Side-chain replacements in a nanobody directed at a Mycolicibacterium protein

The target was a putative short-chain dehydrogenase/reductase from Mycolicibacterium.

Target sequence: METDSRSTGSVVIVPNAGTVEGHRAVRALLAAGHRVVATDRHAAALVPLLQDRDADRLLLLAADTTDAEQWRCVLDRAATRFGSVPLPLSA

Starting nanobody, numbered sequentially along the chain: QVQLQESGGGLVQAGGSLRLSCAASGGTVSSYNMGWFRQAPGKEREFVAASSRSGGIIYYADSVRGRFTISRDNAKNTVYLEMNSLKPEDTAVYYCAADPSPVLSLDVPEDYDFWGQGTQVTVSS

Predicted starting complex, target first:
Amino acid sequence: METDSRSTGSVVIVPNAGTVEGHRAVRALLAAGHRVVATDRHAAALVPLLQDRDADRLLLLAADTTDAEQWRCVLDRAATRFGSVPLPLSA
Amino acid sequence: QVQLQESGGGLVQAGGSLRLSCAASGGTVSSYNMGWFRQAPGKEREFVAASSRSGGIIYYADSVRGRFTISRDNAKNTVYLEMNSLKPEDTAVYYCAADPSPVLSLDVPEDYDFWGQGTQVTVSS
Repeated sequence: METDSRSTGSVVIVPNAGTVEGHRAVRALLAAGHRVVATDRHAAALVPLLQDRDADRLLLLAADTTDAEQWRCVLDRAATRFGSVPLPLSA
Repeated sequence: QVQLQESGGGLVQAGGSLRLSCAASGGTVSSYNMGWFRQAPGKEREFVAASSRSGGIIYYADSVRGRFTISRDNAKNTVYLEMNSLKPEDTAVYYCAADPSPVLSLDVPEDYDFWGQGTQVTVSS
């Protein structure tokens, strides 16, 4: 039985979310109703996004997504938090 | 399997300082993302501070930034939380937590696998 308590948009990963462009993308996706996994190798660059967090819709992970083990962990955390595997950012 | 023991809590006046210690055994702190969380009576456990296992990525909740400092002493296998300019709203049980993941979850307590038993901090007005 499906237990999703919320009807929302797809889960999207935003790599390099700590950049100016990344912050903007995260905020736009949240405004459009998506659930977002925002990653950056530098945890400090993600800190400004803490003010945008909605526990049901934004997951902030400091990770190197070029590392296969860290990428797998990102996907596992997203599945645990949101119940689905993130889709890559199409742009 | 790492075990964590907090110490250094107590009663302190508003404006005062405390240093909490989190001694680890059965594992090396440098192999873990380390976090401090706190829980006041009747409230949810909230994030305070974290330090990445890769050494030196540190971040804080907005409510404590500028007043609290997380640090590590790898030789003593211990993590610290220095708390300055304490306020009555800092009153809580403080928990040390460890996460062996190569990925750092900024403020999600569910991602931390290992927890200490907590140490009480009480800030009087």

All structures and outcomes described here were predicted by computation, and none was measured in an experiment.

Mutant 1. L106Y, in the binder's CDR3, left computed binding about level with the starting design. The leucine had rested against target residues L46, V47, L60 and A62, and its backbone had formed a hydrogen bond with that of L60. Tyrosine kept the packing on L46, L60 and A62 and reached the target's A43, donating or sharing a hydrogen bond with its backbone, but the V47 contact and the bond to L60 were lost. Binder Y59 also picked up target L50. This nonpolar patch appeared able to take an aromatic ring, with gains and losses roughly cancelling. The starting design remained the running best.

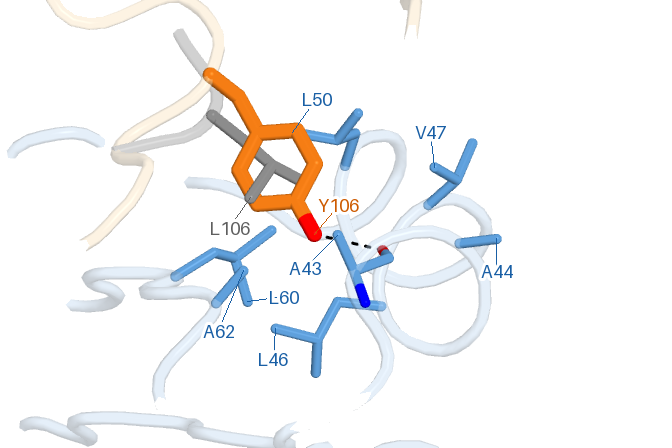
L106Y beside target A43, L46, V47, L60 and A62, with the old side chain in gray, the new one in orange and the target's residues in blue. Throughout, dashed lines are the polar contacts of just the one model drawn; a bond that most other predictions lack is treated as absent in the text.

Mutant 2. With S101G/P102S/L104I, all in CDR3, computed binding went down. In the running best, S101 hydrogen-bonded to target R77, P102 lay against target E69 and Q70, and L104 paired its backbone with that of target A62. The mutant had no reliably predicted pose. Glycine removed a hydroxyl, serine replaced a rigid ring, and isoleucine added a branch close to the backbone. Any of these could have disturbed the loop, and their effects could not be separated. None was kept.

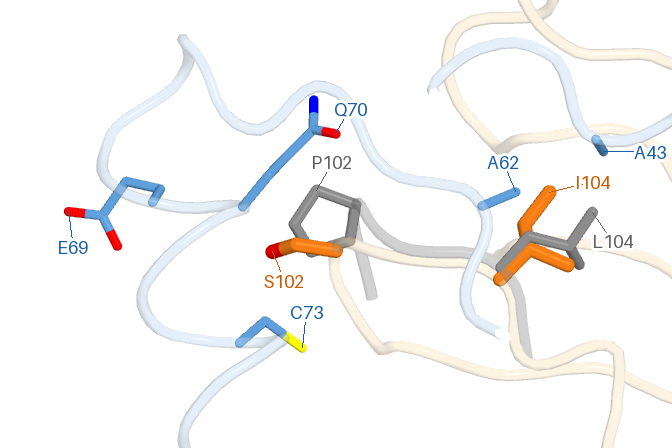
P102S and L104I near target A43, A62, E69, Q70 and C73.

Mutant 3. S31N/P102K/P109S made no appreciable difference to computed binding. Neither position 31 in CDR1 nor position 109 in CDR3 held a consistent contact with the target, before or after replacement. At position 102, proline's packing on target E69 and Q70 gave way to a lysine that lay along E69 and formed a salt bridge with it. The charges were complementary, but the three replacements together brought no net gain, and the running best was unchanged.

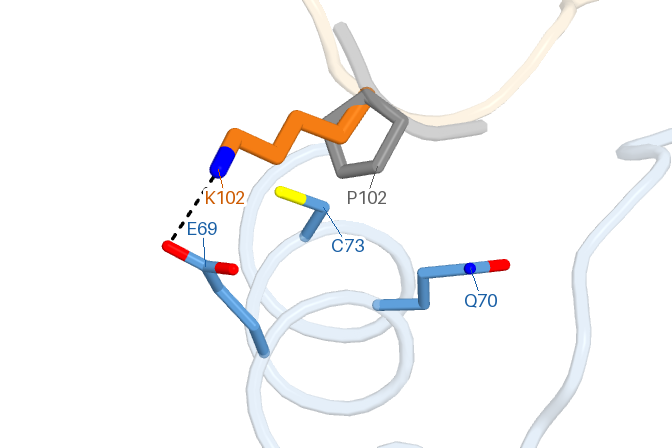
P102K with target E69, Q70 and C73.

Mutant 4. Computed binding fell for Y59R/D99Q/D111Y. The binder's Y59, in CDR2, had covered target A43 and V47, while D99 and D111 in CDR3 had each formed a salt bridge with target R77. The replacements put a positive charge at a nonpolar contact and neutralized both acidic partners of R77 at once. The mutant could not be placed on the target with confidence, and no single replacement could be held responsible. The set was discarded.

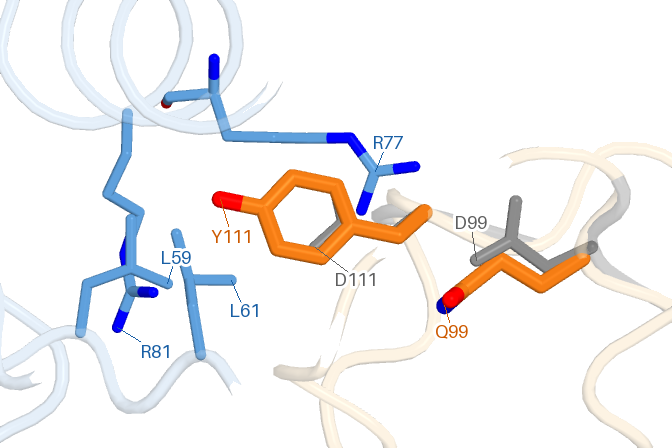
D111Y and D99Q, laid onto the earlier design's pose, near target L59, L61, R77 and R81.

Mutant 5. For D111S alone, computed binding was essentially unchanged. The aspartate had both packed against target R77 and formed a salt bridge with it, whereas the short, neutral serine only grazed that residue. The charge at position 111 therefore seemed to contribute little, perhaps because the binder's D99 offered R77 another acidic partner. The starting design stayed the running best.

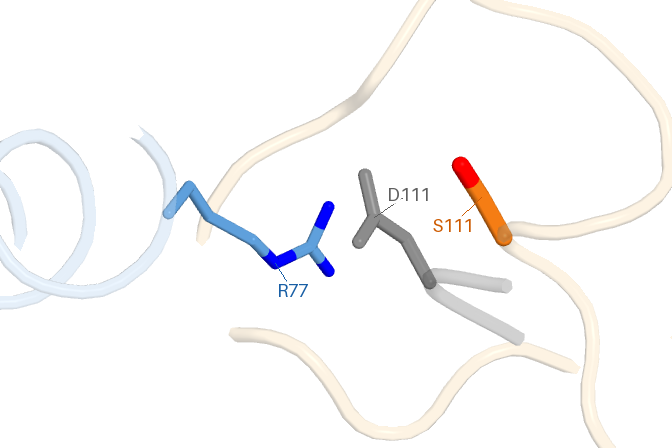
D111S next to target R77.

Mutant 6. L106R sent computed binding down. Where leucine had sat among target L46, V47, L60 and A62, the prediction gave no dependable pose for arginine. Tyrosine had been tolerated here, so greater size alone was an unlikely cause. More plausibly, the charged guanidinium group was costly to bury among hydrocarbon side chains that offered it no counter-charge. Leucine was retained.

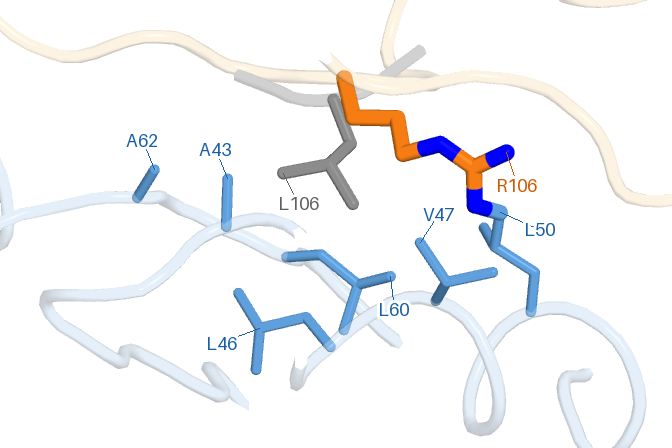
L106R among target A43, L46, V47, L50, L60 and A62.

Mutant 7. Computed binding dropped with S101Y. The serine had made a hydrogen bond to target R77, on the helix that also carries C73, and the mutant yielded no trustworthy pose from which to read new contacts. Tyrosine also has a hydroxyl, but holds it much farther from the backbone on a bulky ring. The result suggested that a compact side chain suited this close approach to the helix, and the replacement was not adopted.

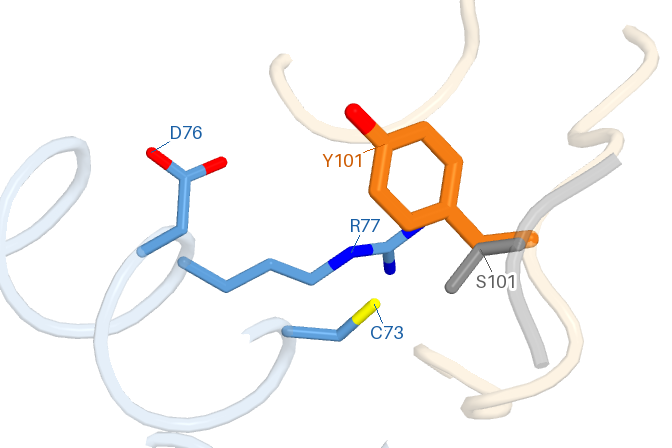
S101Y near target C73, D76 and R77.

Mutant 8. P102Y lowered computed binding. Proline had packed on target E69 and Q70, but with tyrosine the position of the binder became uncertain. Loss of the proline ring was probably not the whole explanation, since lysine had been accommodated here in mutant 3. A broad, rigid aromatic group may have fitted this polar part of the helix less well than a slender, flexible chain. The running best did not change.

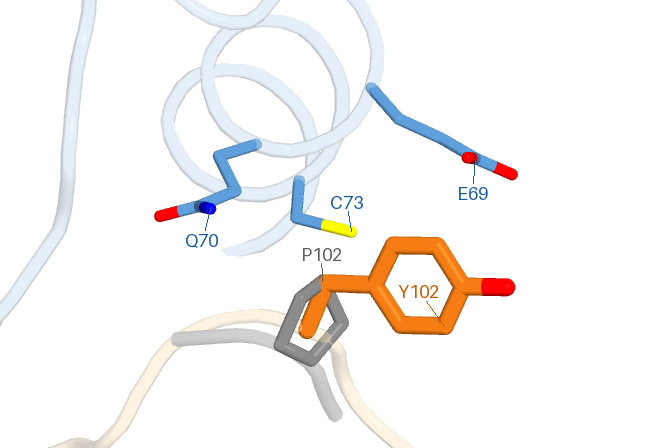
P102Y facing target E69, Q70 and C73.

Mutant 9. After L104G, computed binding went down. The leucine's main contact had been a hydrogen bond between its backbone and that of A62, in a target strand, and no well-defined complex was predicted for the mutant. Glycine can make the same bond in principle, but it allows the chain far more freedom. The leucine side chain may therefore have helped hold CDR3 in a shape suited to pairing with the strand. L104 was kept.

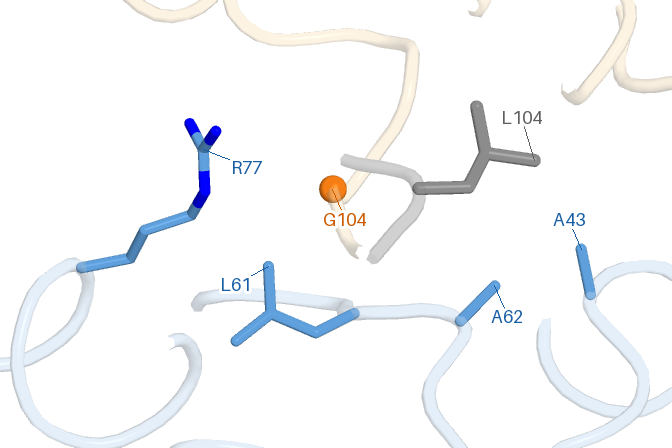
L104G beside target A43, L61, A62 and R77.

Mutant 10. D107I also brought computed binding down. This CDR3 aspartate had leaned on target R53 and formed a salt bridge with it, and the isoleucine mutant had no convincing pose. The replacement both removed the charge and introduced a bulky, branched, nonpolar side chain. Isoleucine may have sat poorly beside the arginine or restricted the loop's backbone, so the result did not establish that the salt bridge itself was needed. The mutant was set aside.

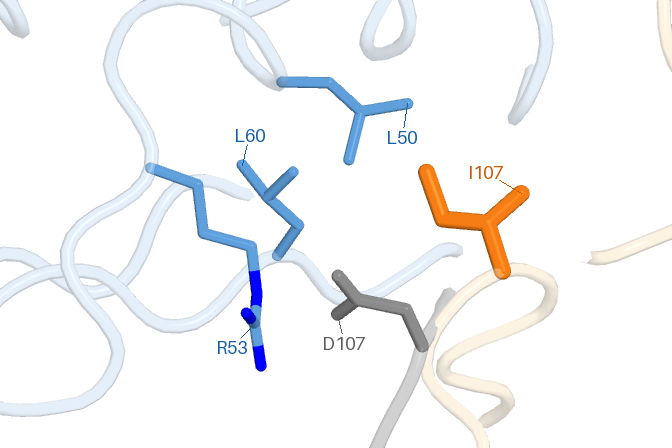
D107I with target L50, R53 and L60.

Mutant 11. Computed binding declined for P102N/L104W/D111V. These CDR3 positions had supplied, respectively, the packing on target E69 and Q70, the backbone bond to target A62, and a salt bridge to target R77. The new contacts could not be read because the pose was unreliable. Mutant 5 had shown that the charge at position 111 could be spared. Crowding by tryptophan near the strand and a poorer fit of asparagine or valine all remained possible explanations. The starting design was still the running best.

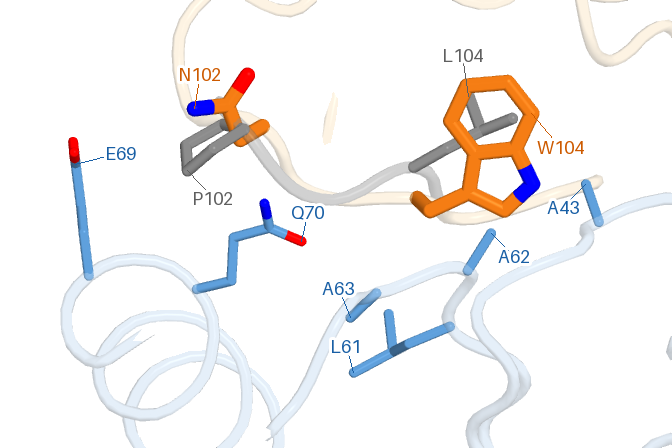
L104W and P102N, laid onto the earlier design's pose, near target A43, L61, A62, A63, E69 and Q70.

Mutant 12. With D111F, computed binding went up. The aspartate had engaged only target R77, whereas phenylalanine gave up the salt bridge and packed on target L59, R77 and T80. Binder V103 also gained a contact with target V74. Because serine at position 111 had changed little, the gain was more likely due to the added packing than to removal of the charge. A leucine, a threonine methyl group and the hydrocarbon stem of an arginine together offer a good surface for a nonpolar ring. This mutant became the running best.

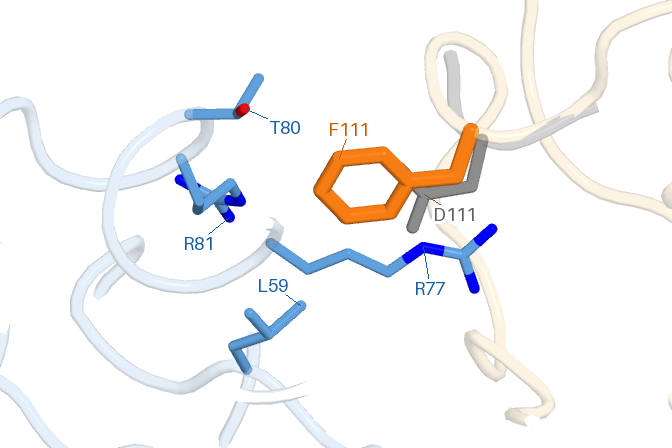
D111F against target L59, R77, T80 and R81.

Mutant 13. S105D, made on the new running best, caused computed binding to fall. In that design, S105 of CDR3 hydrogen-bonded to target R77. An aspartate might have been expected to pair with the arginine, but no credible pose emerged. Position 105 lies between two binder residues that contact the target strand, near L60 and L61, and a larger, charged group may have been hard to accommodate there. Serine was retained.

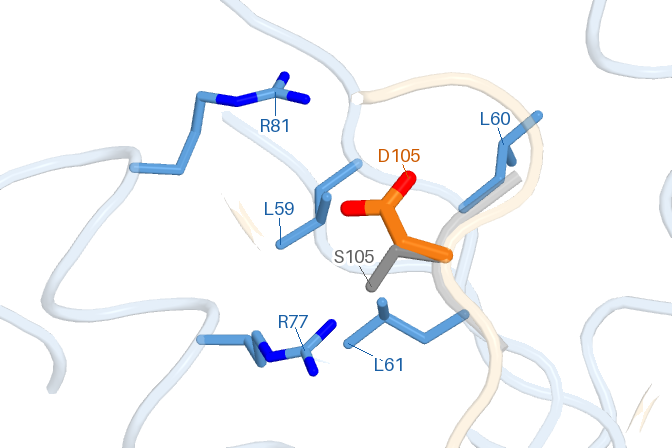
S105D near target L59, L60, L61, R77 and R81.

Mutant 14. Computed binding went down sharply for S105W. The hydroxyl that had bonded to target R77 was replaced by a large indole ring, and the binder again lacked a dependable placement. Together with the aspartate result, this suggested a confined site between the target's strand and helix, suited to a small, neutral hydrogen-bonding group. The design carrying only D111F remained the running best.

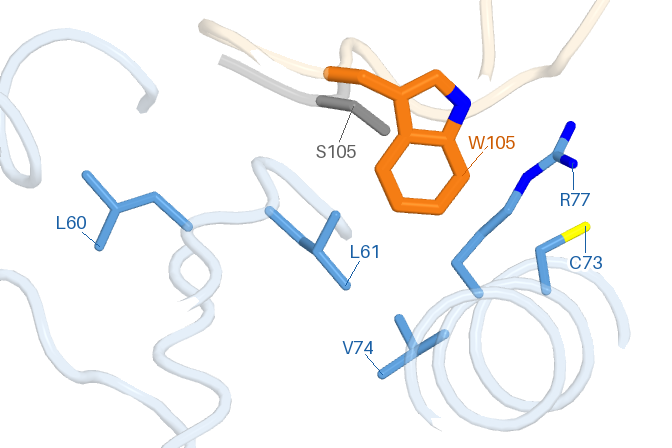
S105W with target L60, L61, C73, V74 and R77.

Mutant 15. D107G/E110L/F111G, all in CDR3, raised computed binding by a large margin. E110 had only brushed target R81, but leucine at this position packed on target L59, R77 and T80, the same residues that F111 had covered. G111 retained just a marginal contact with R77. G107 gave up the aspartate's salt bridge with target R53 and its packing on R53 and L50, leaving a faint touch on L50. Elsewhere, binder Y59 gained target L50 and binder V103 gained target R77, while L104 lost its packing on target A62. The nonpolar patch had thus passed from position 111 to position 110, and the glycines may have let the loop settle more favorably, although no replacement could be credited alone. The R53 salt bridge was evidently dispensable in this setting. All three replacements were carried into the running best.

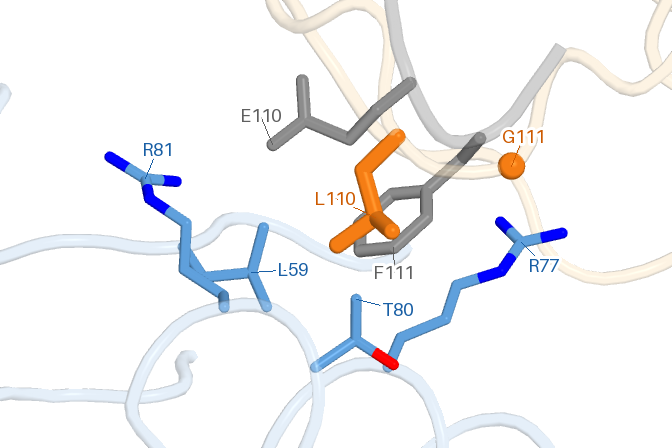
E110L and F111G beside target L59, R77, T80 and R81.

Mutant 16. On this background, P102K moved computed binding up. Proline and lysine both packed on target Q70, and the salt bridge to target E69 seen in mutant 3 did not appear, so the contacts did not explain the gain. The same replacement had earlier been part of a neutral set, which suggested that its effect depended on the rest of the binder. It was kept.

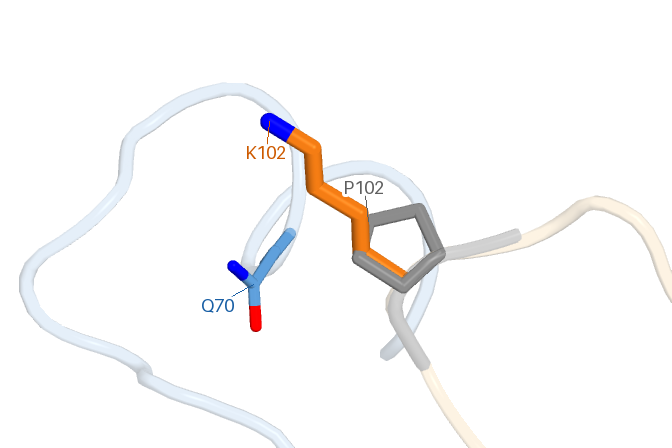
P102K next to target Q70.

The best design overall was mutant 16, which differed from the starting nanobody by P102K/D107G/E110L/D111G. Its computed binding was far above that of the start, and its interface was predicted with confidence.

Final sequence: QVQLQESGGGLVQAGGSLRLSCAASGGTVSSYNMGWFRQAPGKEREFVAASSRSGGIIYYADSVRGRFTISRDNAKNTVYLEMNSLKPEDTAVYYCAADPSKVLSLGVPLGYDFWGQGTQVTVSS

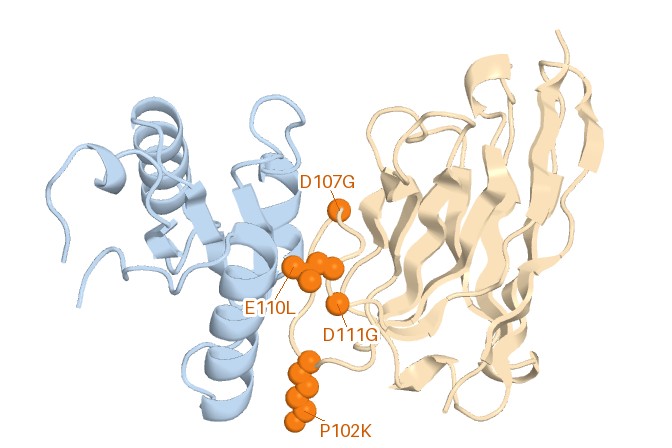
The whole final complex, with the target in pale blue, the binder in pale orange and the side chains that differ from the start as orange spheres.

The predictions favored a binder whose CDR3 ran along the target's strand, with L104 and L106 bonded backbone to backbone with target A62 and L60, and with nonpolar side chains on either side. Binder L106 covered target L46, V47 and L60, while I57 and Y59 of CDR2 covered target A43, A44, V47 and L50. Toward the other helix, binder V103 packed on target L61, A63, Q70, C73 and R77. Both improvements that added packing placed a hydrophobic residue on target L59, R77 and T80, first phenylalanine at position 111 and then leucine at position 110. Target R77 was also the polar center of the interface, met by an acid at binder position 99 and small hydroxyl side chains at 101 and 105. Lysine was preferred at position 102, beside target Q70, and the best design had glycines in place of the salt-bridging aspartates at 107 and 111. The predictions disfavored aromatic bulk at 101, 102 and 105, aspartate at 105, arginine at 106, glycine at 104 and isoleucine at 107.